# Mutating an antibody Fv against a Bacteroidota transcriptional regulator

An arginine projects from a helix of the target, a Bacteroidota transcriptional regulator, and meets both chains of the starting antibody Fv. All structures and binding changes here are computed, not measured in the lab.

Target: MSIKEKYFKLFRENNGRLSETELGEKLGLDETETHRIIAQLLTEYKIEYKQNKACDYSLFKPPKPRRKNDKY

Starting design, the initial lead: VH: EVQLVQSGAEVKKPGSSVKVSCKASGGSISDFPISWVRQAPGQGLEWMGGYIPSIDRTNYAQKFQGRVTITADESTSTAYMELSSLRSEDTAVYYCAREAPTEVGEELLSIEGMGYWGQGTLVTVSS VL: DIQMTQSPSSLSASVGDRVTITCRASQSVSFLLNWYQQKPGKAPKLLIYDYKLRPSGVPSRFSGSGSGTDFTLTISSLQPEDFATYYCQQSLSPLRTFGQGTKLEIK

Predicted structure:
Amino acid sequence: MSIKEKYFKLFRENNGRLSETELGEKLGLDETETHRIIAQLLTEYKIEYKQNKACDYSLFKPPKPRRKNDKY
Amino acid sequence: EVQLVQSGAEVKKPGSSVKVSCKASGGSISDFPISWVRQAPGQGLEWMGGYIPSIDRTNYAQKFQGRVTITADESTSTAYMELSSLRSEDTAVYYCAREAPTEVGEELLSIEGMGYWGQGTLVTVSS
Amino acid sequence: DIQMTQSPSSLSASVGDRVTITCRASQSVSFLLNWYQQKPGKAPKLLIYDYKLRPSGVPSRFSGSGSGTDFTLTISSLQPEDFATYYCQQSLSPLRTFGQGTKLEIK
Repeated sequence: MSIKEKYFKLFRENNGRLSETELGEKLGLDETETHRIIAQLLTEYKIEYKQNKACDYSLFKPPKPRRKNDKY
Repeated sequence: EVQLVQSGAEVKKPGSSVKVSCKASGGSISDFPISWVRQAPGQGLEWMGGYIPSIDRTNYAQKFQGRVTITADESTSTAYMELSSLRSEDTAVYYCAREAPTEVGEELLSIEGMGYWGQGTLVTVSS
Repeated sequence: DIQMTQSPSSLSASVGDRVTITCRASQSVSFLLNWYQQKPGKAPKLLIYDYKLRPSGVPSRFSGSGSGTDFTLTISSLQPEDFATYYCQQSLSPLRTFGQGTKLEIK
């Protein structure tokens, strides 16, 4: 499992109890390395910049389907 | 290392389409995301859209949605941007750009900054 | 879309001056702000990523600071080769956006 996948698994399990950087510390990552993973998860539509308790990021929630030909 | 070489300049009539190519050497087009950025004469940079290989997804800036199509051919390591229904205000230099990597642990992730740029392709739209 | 607004639009400065260029986002972009330098007739060059980090080969006189909505690029001692246009660009959104640019002229 890649470091990004390990981080995202912890991120989901954590559900905001620890900050994103504190989660990185559990994997031996410094702030810069953690930020690289966060940025890639944002770009991949896995998380969004929305505070959840101690974490500045939440799981990505797709918008509701729109009427008439709505697709993601 | 990675070099991006774009197709040559084009002169187009209003209402037509243009397709610009961007060939990557020293790596695959699937290694990291590629963006298309244009610049009209004397103007700033304008992001048009990009392709994210890890999730096989293309995103387009709202201004270009419906007129731009970004594709890639892995067998030739070439990305393409096609812009349709050309107007004179589409006269610009069109760049392809690839994100640069950094090490995280023993893996390479994108810095999500455009570290490699093609030489640019001038597209002139005139009647 | 996240709009990025730079100021000033242009400025003139002398070799040796300390120069600051600002970038404001229409909404917070967290740490996800890049700076590019572009010289006439050439493709842009990545100067700063993650608001403060320098890629290899970028001189240390270039530094970035800020957070959220307000970011600054600083050139601590302006050199003749720093004549260029500078752009900020956010990467919080997969839909990237650039600022309108700041043209730096050397007196």

Numbering is sequential along each chain. Binder residues are marked VH or VL; all others belong to the target. Each mutant is made from, and compared with, the current lead.

## Lysine in place of VL Phe31

VL Phe31, in CDR-L1, packs against His35 and Ile38. Is the lysine mutant a stronger binder?

Prediction: No, it is far weaker. No reliable pose emerges, probably because a flexible, charged chain replaces the ring's packing poorly.

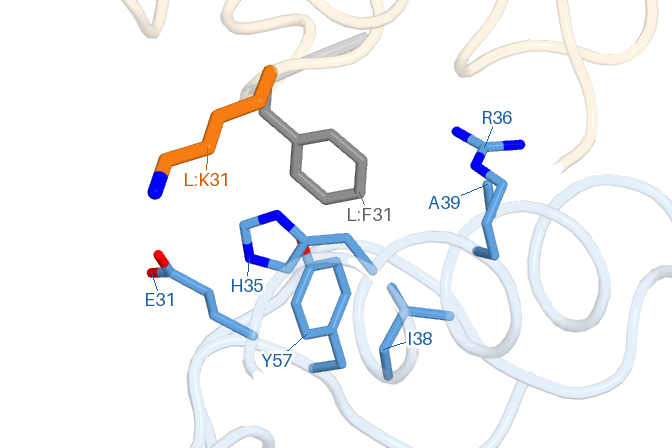
Lysine (orange) in place of VL Phe31 (gray), overlaid on the earlier pose near target residues (blue) including His35 and Ile38. These views use one predicted model apiece and draw its polar contacts as dashes; some don't hold up in repeat predictions, and the text doesn't count them.

## Leucine in place of VH Gly105

VH Gly105, in CDR-H3, grazes Glu33. Could leucine weaken the interaction?

Prediction: Yes, it likely weakens it greatly. The complex cannot be placed confidently. The loop may need glycine's small size or backbone freedom.

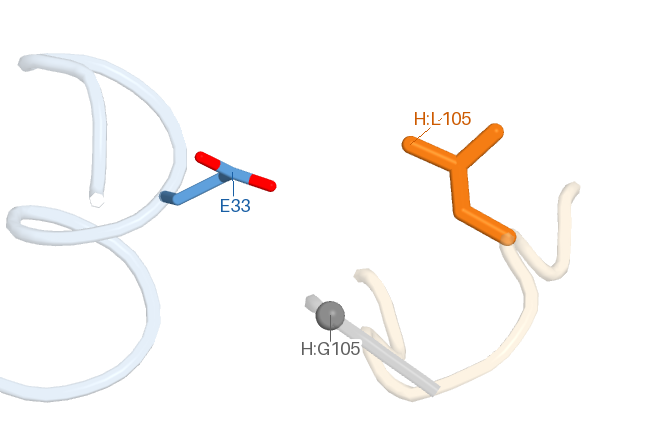
Leucine at VH 105, overlaid on the earlier pose near Glu33.

## Glutamine in place of VH Gly105

This mutation puts a polar side chain where glycine skims Glu33. How does affinity change?

Prediction: It falls sharply, again without a dependable pose. Polarity does not help, which suggests that the side chain itself is the obstacle.

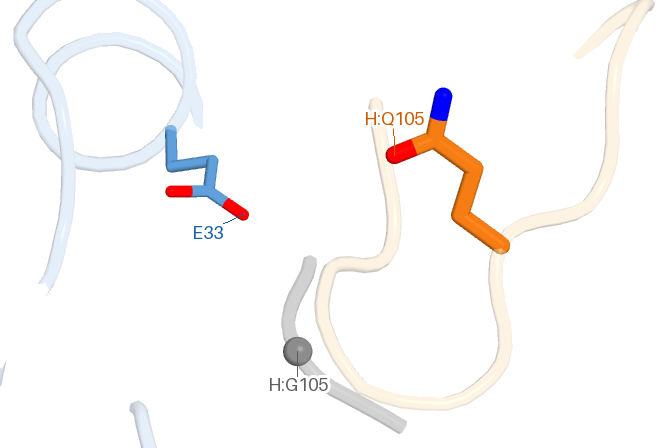
Glutamine at VH 105, overlaid on the earlier pose near Glu33.

## Glycine in place of VH Ile111

The backbone of VH Ile111, in CDR-H3, hydrogen-bonds to Arg36. Does glycine reduce the binder's hold?

Prediction: Yes, severely, and the pose becomes uncertain. Glycine keeps the bonding atoms, but isoleucine's side chain may brace the loop that presents them.

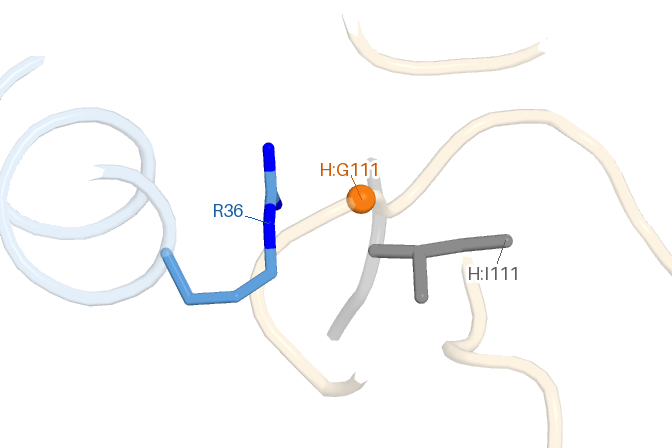
Glycine at VH 111, overlaid on the earlier pose near Arg36.

## Lysine in place of VL Leu92

VL Leu92, in CDR-L3, rests on Leu42 and Tyr49. How does the lysine mutant compare with the current lead?

Prediction: It binds far worse, with no trustworthy pose. Burying a charge against this hydrophobic patch is probably costly.

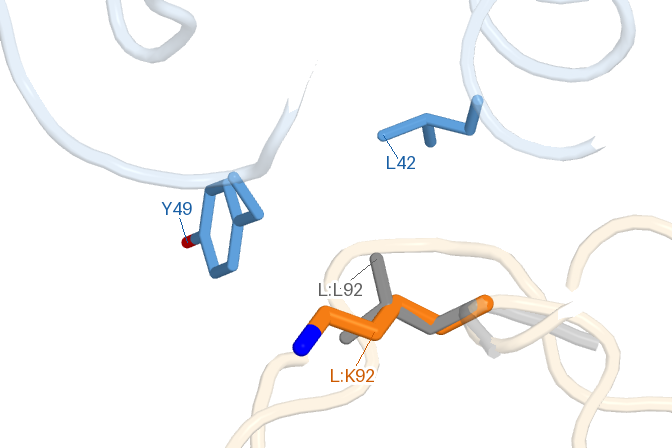
Lysine at VL 92, with Leu42 and Tyr49.

## Tyrosine in place of VL Asp50

VL Asp50, in CDR-L2, forms a salt bridge with Arg36. Does tyrosine improve, impair or maintain binding?

Prediction: It likely impairs it. Tyrosine packs on His35, Arg36 and Ala39, and CDR-L1 gains contacts, but CDR-H2 loses some with Thr43 and Tyr45. The added packing apparently cannot repay the lost charge pair.

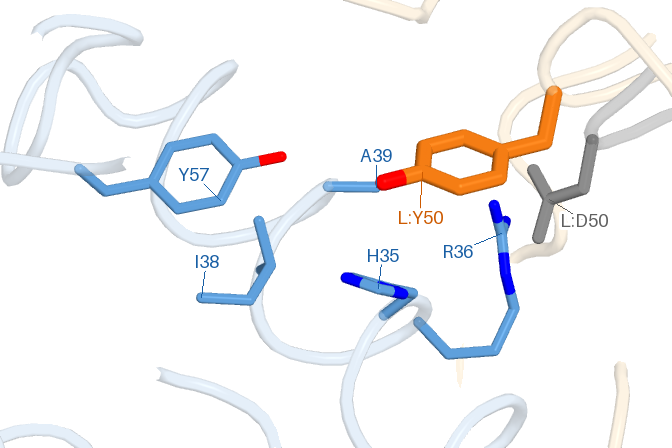
Tyrosine at VL 50, with His35, Arg36 and Ala39.

## Phenylalanine in place of VH Ile34

VH Ile34, in CDR-H1, has no persistent contact with the target. Is the phenylalanine mutant a stronger binder?

Prediction: Yes, stronger, and it becomes the current lead. Phenylalanine makes no lasting contact either, so the contacts leave the gain unexplained. Better packing beneath the loops is one possibility.

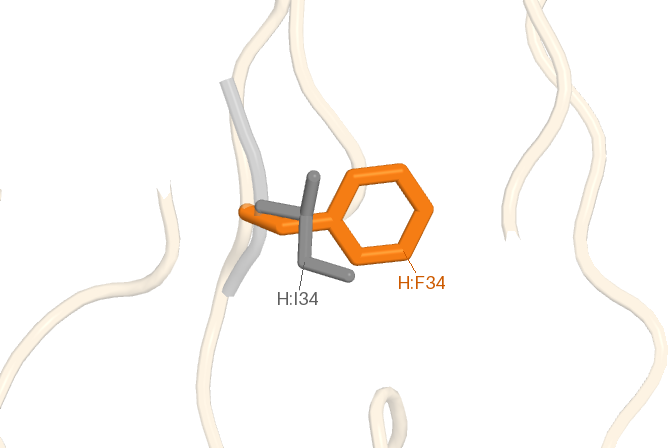
Phenylalanine at VH 34, with no target residue near enough to draw.

## Tyrosine in place of VH Gly105

The current lead, now carrying VH Phe34, still brushes Glu33 with VH Gly105. Could tyrosine weaken the interaction?

Prediction: Yes, likely by a wide margin. No convincing pose is found, consistent with a turn that cannot accommodate a sizeable side chain.

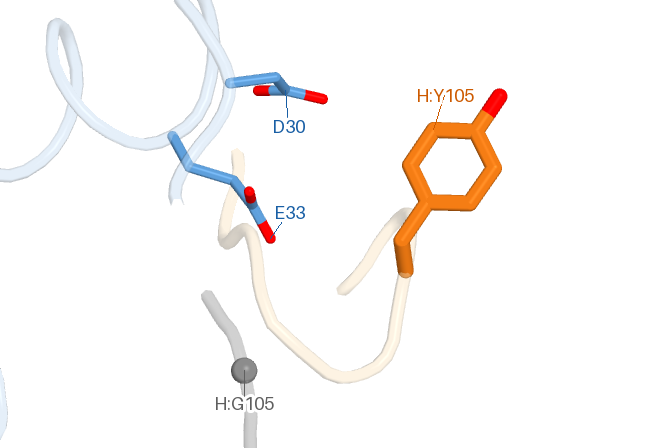
Tyrosine at VH 105, overlaid on the earlier pose near Asp30 and Glu33.

## Tyrosine in place of VH Leu109

VH Leu109, in CDR-H3, nestles against Arg36, Ile37 and Gln40. What does tyrosine do to affinity?

Prediction: Affinity drops steeply, and the docking is unresolved. A long, rigid ring probably fits badly where leucine meets the helix.

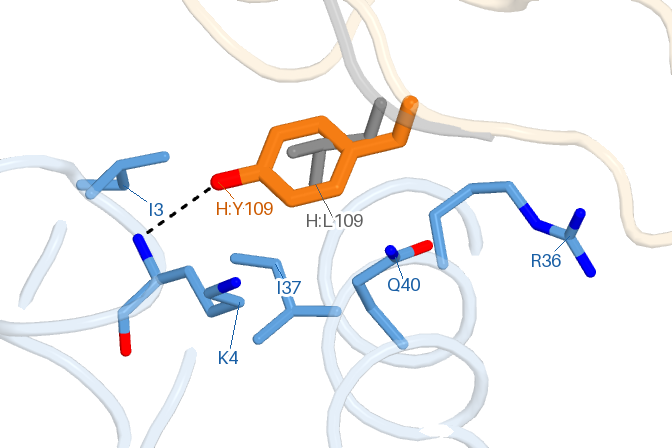
Tyrosine at VH 109, with Arg36, Ile37 and Gln40.

## Glutamate in place of VL Phe31

This mutation swaps the ring lying on His35 and Ile38 for an acid. Does it loosen the binder's hold?

Prediction: Yes, greatly. The glutamate sits near the like-charged target Glu31, although VH Gly105 gains a backbone hydrogen bond to Glu33. Repulsion may contribute, but lysine also fares badly, so lost ring packing is the likelier shared cause.

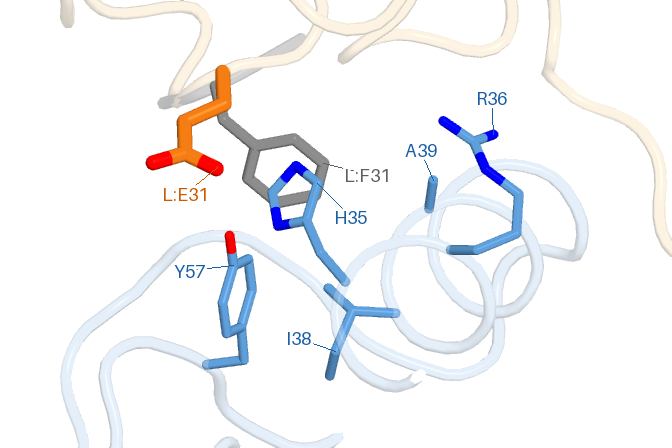
Glutamate at VL 31, with His35 and Ile38.

## Aspartate in place of VH Ser110

VH Ser110, in CDR-H3, hydrogen-bonds to Arg36 through its backbone. How does the aspartate mutant compare with the current lead?

Prediction: It binds much worse and has no settled pose. An acid near arginine can be attractive, but here it may distort the loop that supplies the backbone bond.

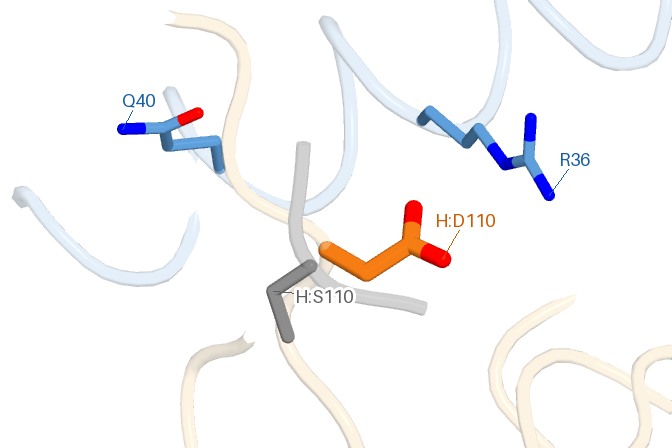
Aspartate at VH 110, with Arg36 and Gln40.

## Leucine in place of VH Gly105, alongside VH Phe34

Leucine again replaces the glycine that skirts Glu33, this time with VH Phe34 present. Is binding improved, impaired or maintained?

Prediction: It is likely impaired severely, and the pose remains doubtful. The apparent need for glycine holds in both backgrounds.

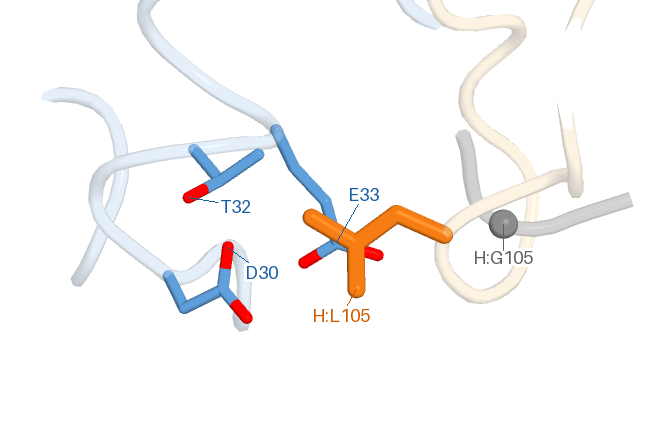
Leucine at VH 105, overlaid on the earlier pose near Asp30, Thr32 and Glu33.

## Leucine in place of VH Ile52

VH Ile52, in CDR-H2, packs against Thr43. Is the leucine mutant a stronger binder?

Prediction: No, it is weaker. Leucine still touches Thr43, and VH Gly105 gains a backbone bond to Glu33. However, VH Leu109 leaves Arg36 and Gln40, and VL Phe31 leaves Ile38. The altered branching may shift how the whole Fv sits.

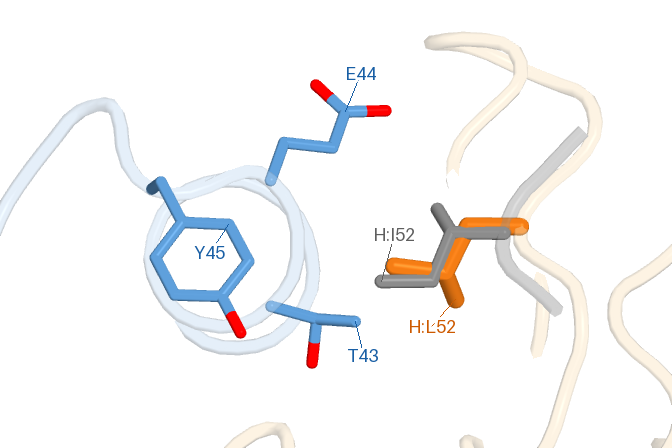
Leucine at VH 52, with Thr43, Glu44 and Tyr45.

## Glycine in place of VH Glu112

VH Glu112, in CDR-H3, lies against Ala39 and hydrogen-bonds to Thr43. Could glycine weaken the interaction?

Prediction: Unlikely; it should strengthen it, and this mutant becomes the current lead. Glycine only grazes Arg36, and VH Leu109 loses Gln40, so contacts do not explain the gain. Removing the glutamate may relieve crowding or the cost of burying a charge.

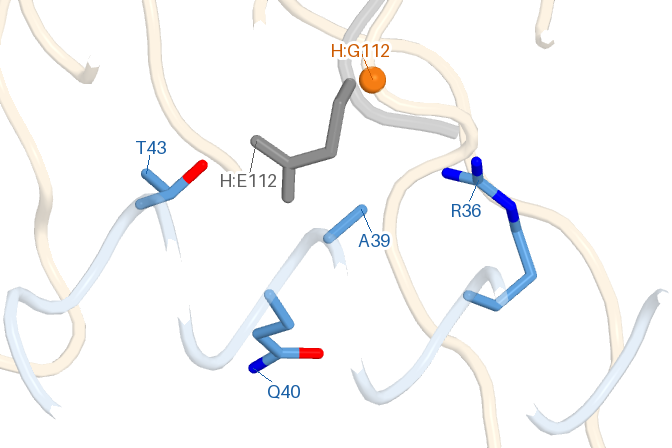
Glycine at VH 112, with Arg36, Ala39, Gln40 and Thr43.

## Tryptophan in place of VL Asp50

In the current lead, now carrying VH Phe34 and VH Gly112, VL Asp50 still pairs with Arg36. How does tryptophan change affinity?

Prediction: Affinity falls sharply. The ring packs on His35 and Arg36, but VH Leu109, VH Ser110 and VH Ile111 all lose Arg36, the first two turning to Gln40. As with tyrosine, packing seems a poor substitute for the salt bridge, which may also orient the arginine.

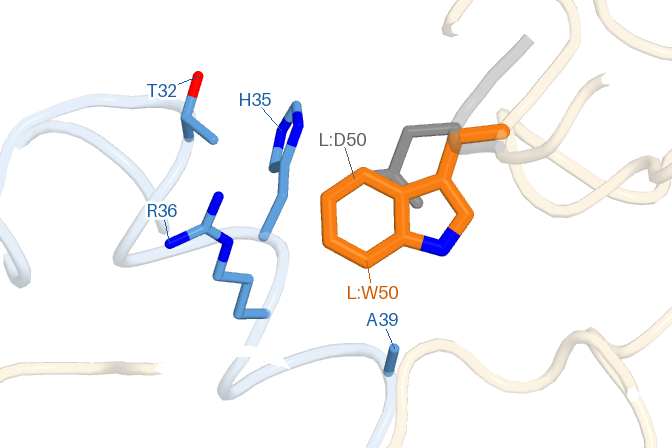
Tryptophan at VL 50, with Thr32, His35, Arg36 and Ala39.

## Leucine in place of VH Ile111

This mutation replaces an isoleucine whose backbone bonds to Arg36 with its isomer. Does it reduce the binder's hold?

Prediction: Yes, greatly. The backbone bond survives and VH Ser54 gains packing on Glu44, but VH Asn59 loses Tyr45 and VL Pro94 loses Thr43. Together with the glycine mutant, this suggests that isoleucine's particular shape supports the binding surface.

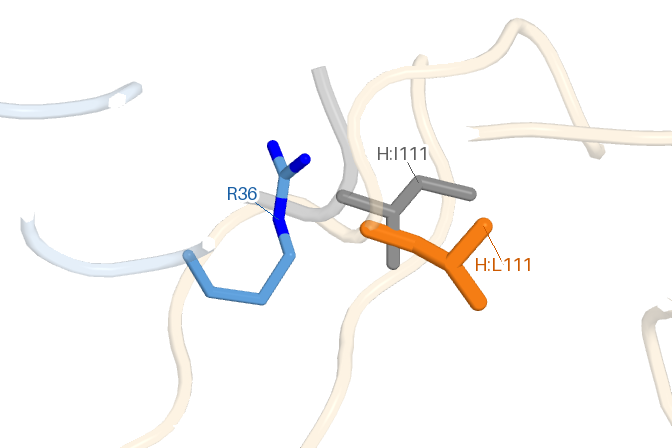
Leucine at VH 111, with Arg36.

## Aspartate in place of VL Leu53

VL Leu53, in CDR-L2, makes only glancing contact with Thr32. How does the aspartate mutant compare with the current lead?

Prediction: It binds far worse. Aspartate makes no consistent contact, and losing so light a touch hardly explains the drop. Repulsion from the acidic stretch around Thr32 might contribute.

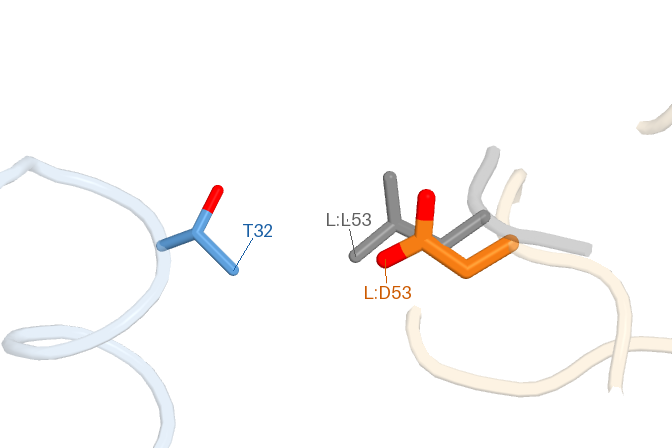
Aspartate at VL 53, with Thr32.

## Tryptophan in place of VH Gly112

VH Gly112 just brushes Arg36. Does tryptophan improve, impair or maintain binding?

Prediction: It likely impairs it severely, even though the ring packs on Ala39, Gln40 and Thr43 and VL Ser28 gains packing on Tyr49. Glycine outperforms both glutamate and tryptophan, suggesting that bulk here hinders a close fit.

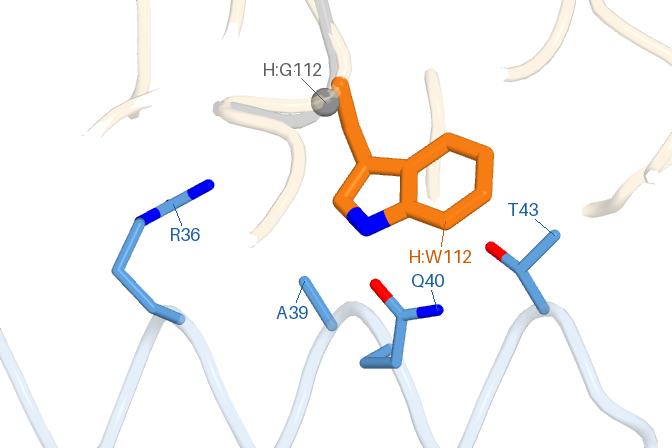
Tryptophan at VH 112, with Ala39, Gln40 and Thr43.

## The final design

The best design carries phenylalanine in place of VH Ile34 and glycine in place of VH Glu112. It is predicted to bind far better than the start, with a confidently modelled interface.

Final sequence: VH: EVQLVQSGAEVKKPGSSVKVSCKASGGSISDFPFSWVRQAPGQGLEWMGGYIPSIDRTNYAQKFQGRVTITADESTSTAYMELSSLRSEDTAVYYCAREAPTEVGEELLSIGGMGYWGQGTLVTVSS VL: DIQMTQSPSSLSASVGDRVTITCRASQSVSFLLNWYQQKPGKAPKLLIYDYKLRPSGVPSRFSGSGSGTDFTLTISSLQPEDFATYYCQQSLSPLRTFGQGTKLEIK

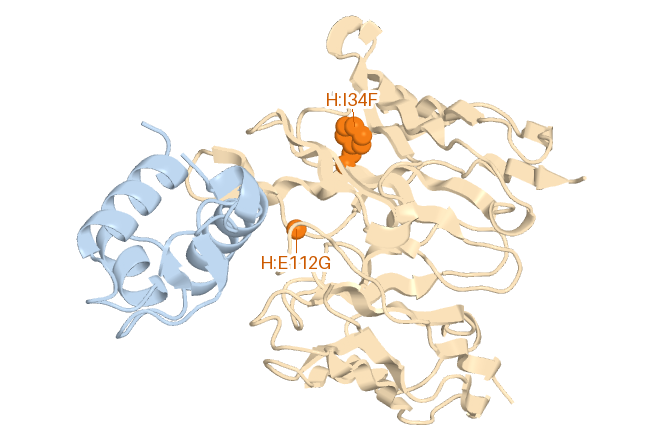
The final complex, with the target pale blue, the binder pale orange and the changed side chains as orange spheres.

## What this target wants from a binder

The predictions favor surrounding Arg36 with an acid at VL 50 and backbone hydrogen bonds from VH Ser110 and VH Ile111. Around this centre they favor well-fitted hydrophobic side chains: VH Leu109 on Arg36 and Ile37, VL Phe31 on His35 and Ile38, VL Leu92 on Leu42 and Tyr49, and VH Ile52 on Thr43. They also favor glycine at VH 105 and VH 112, and phenylalanine at VH 34, away from the target.

The modelled interface also includes hydrogen bonds from VH Glu107 to the Ile3 backbone, VH Asn59 to Tyr45 and VL Arg96 to Thr43, though no mutant tests these directly.

The predictions disfavor charges at VL 31 and VL 92, aspartate at VL 53 or VH 110, aromatic rings at VL 50 or VH 109, and bulk at either glycine. Even leucine for isoleucine, at VH 52 or VH 111, is expected to weaken binding.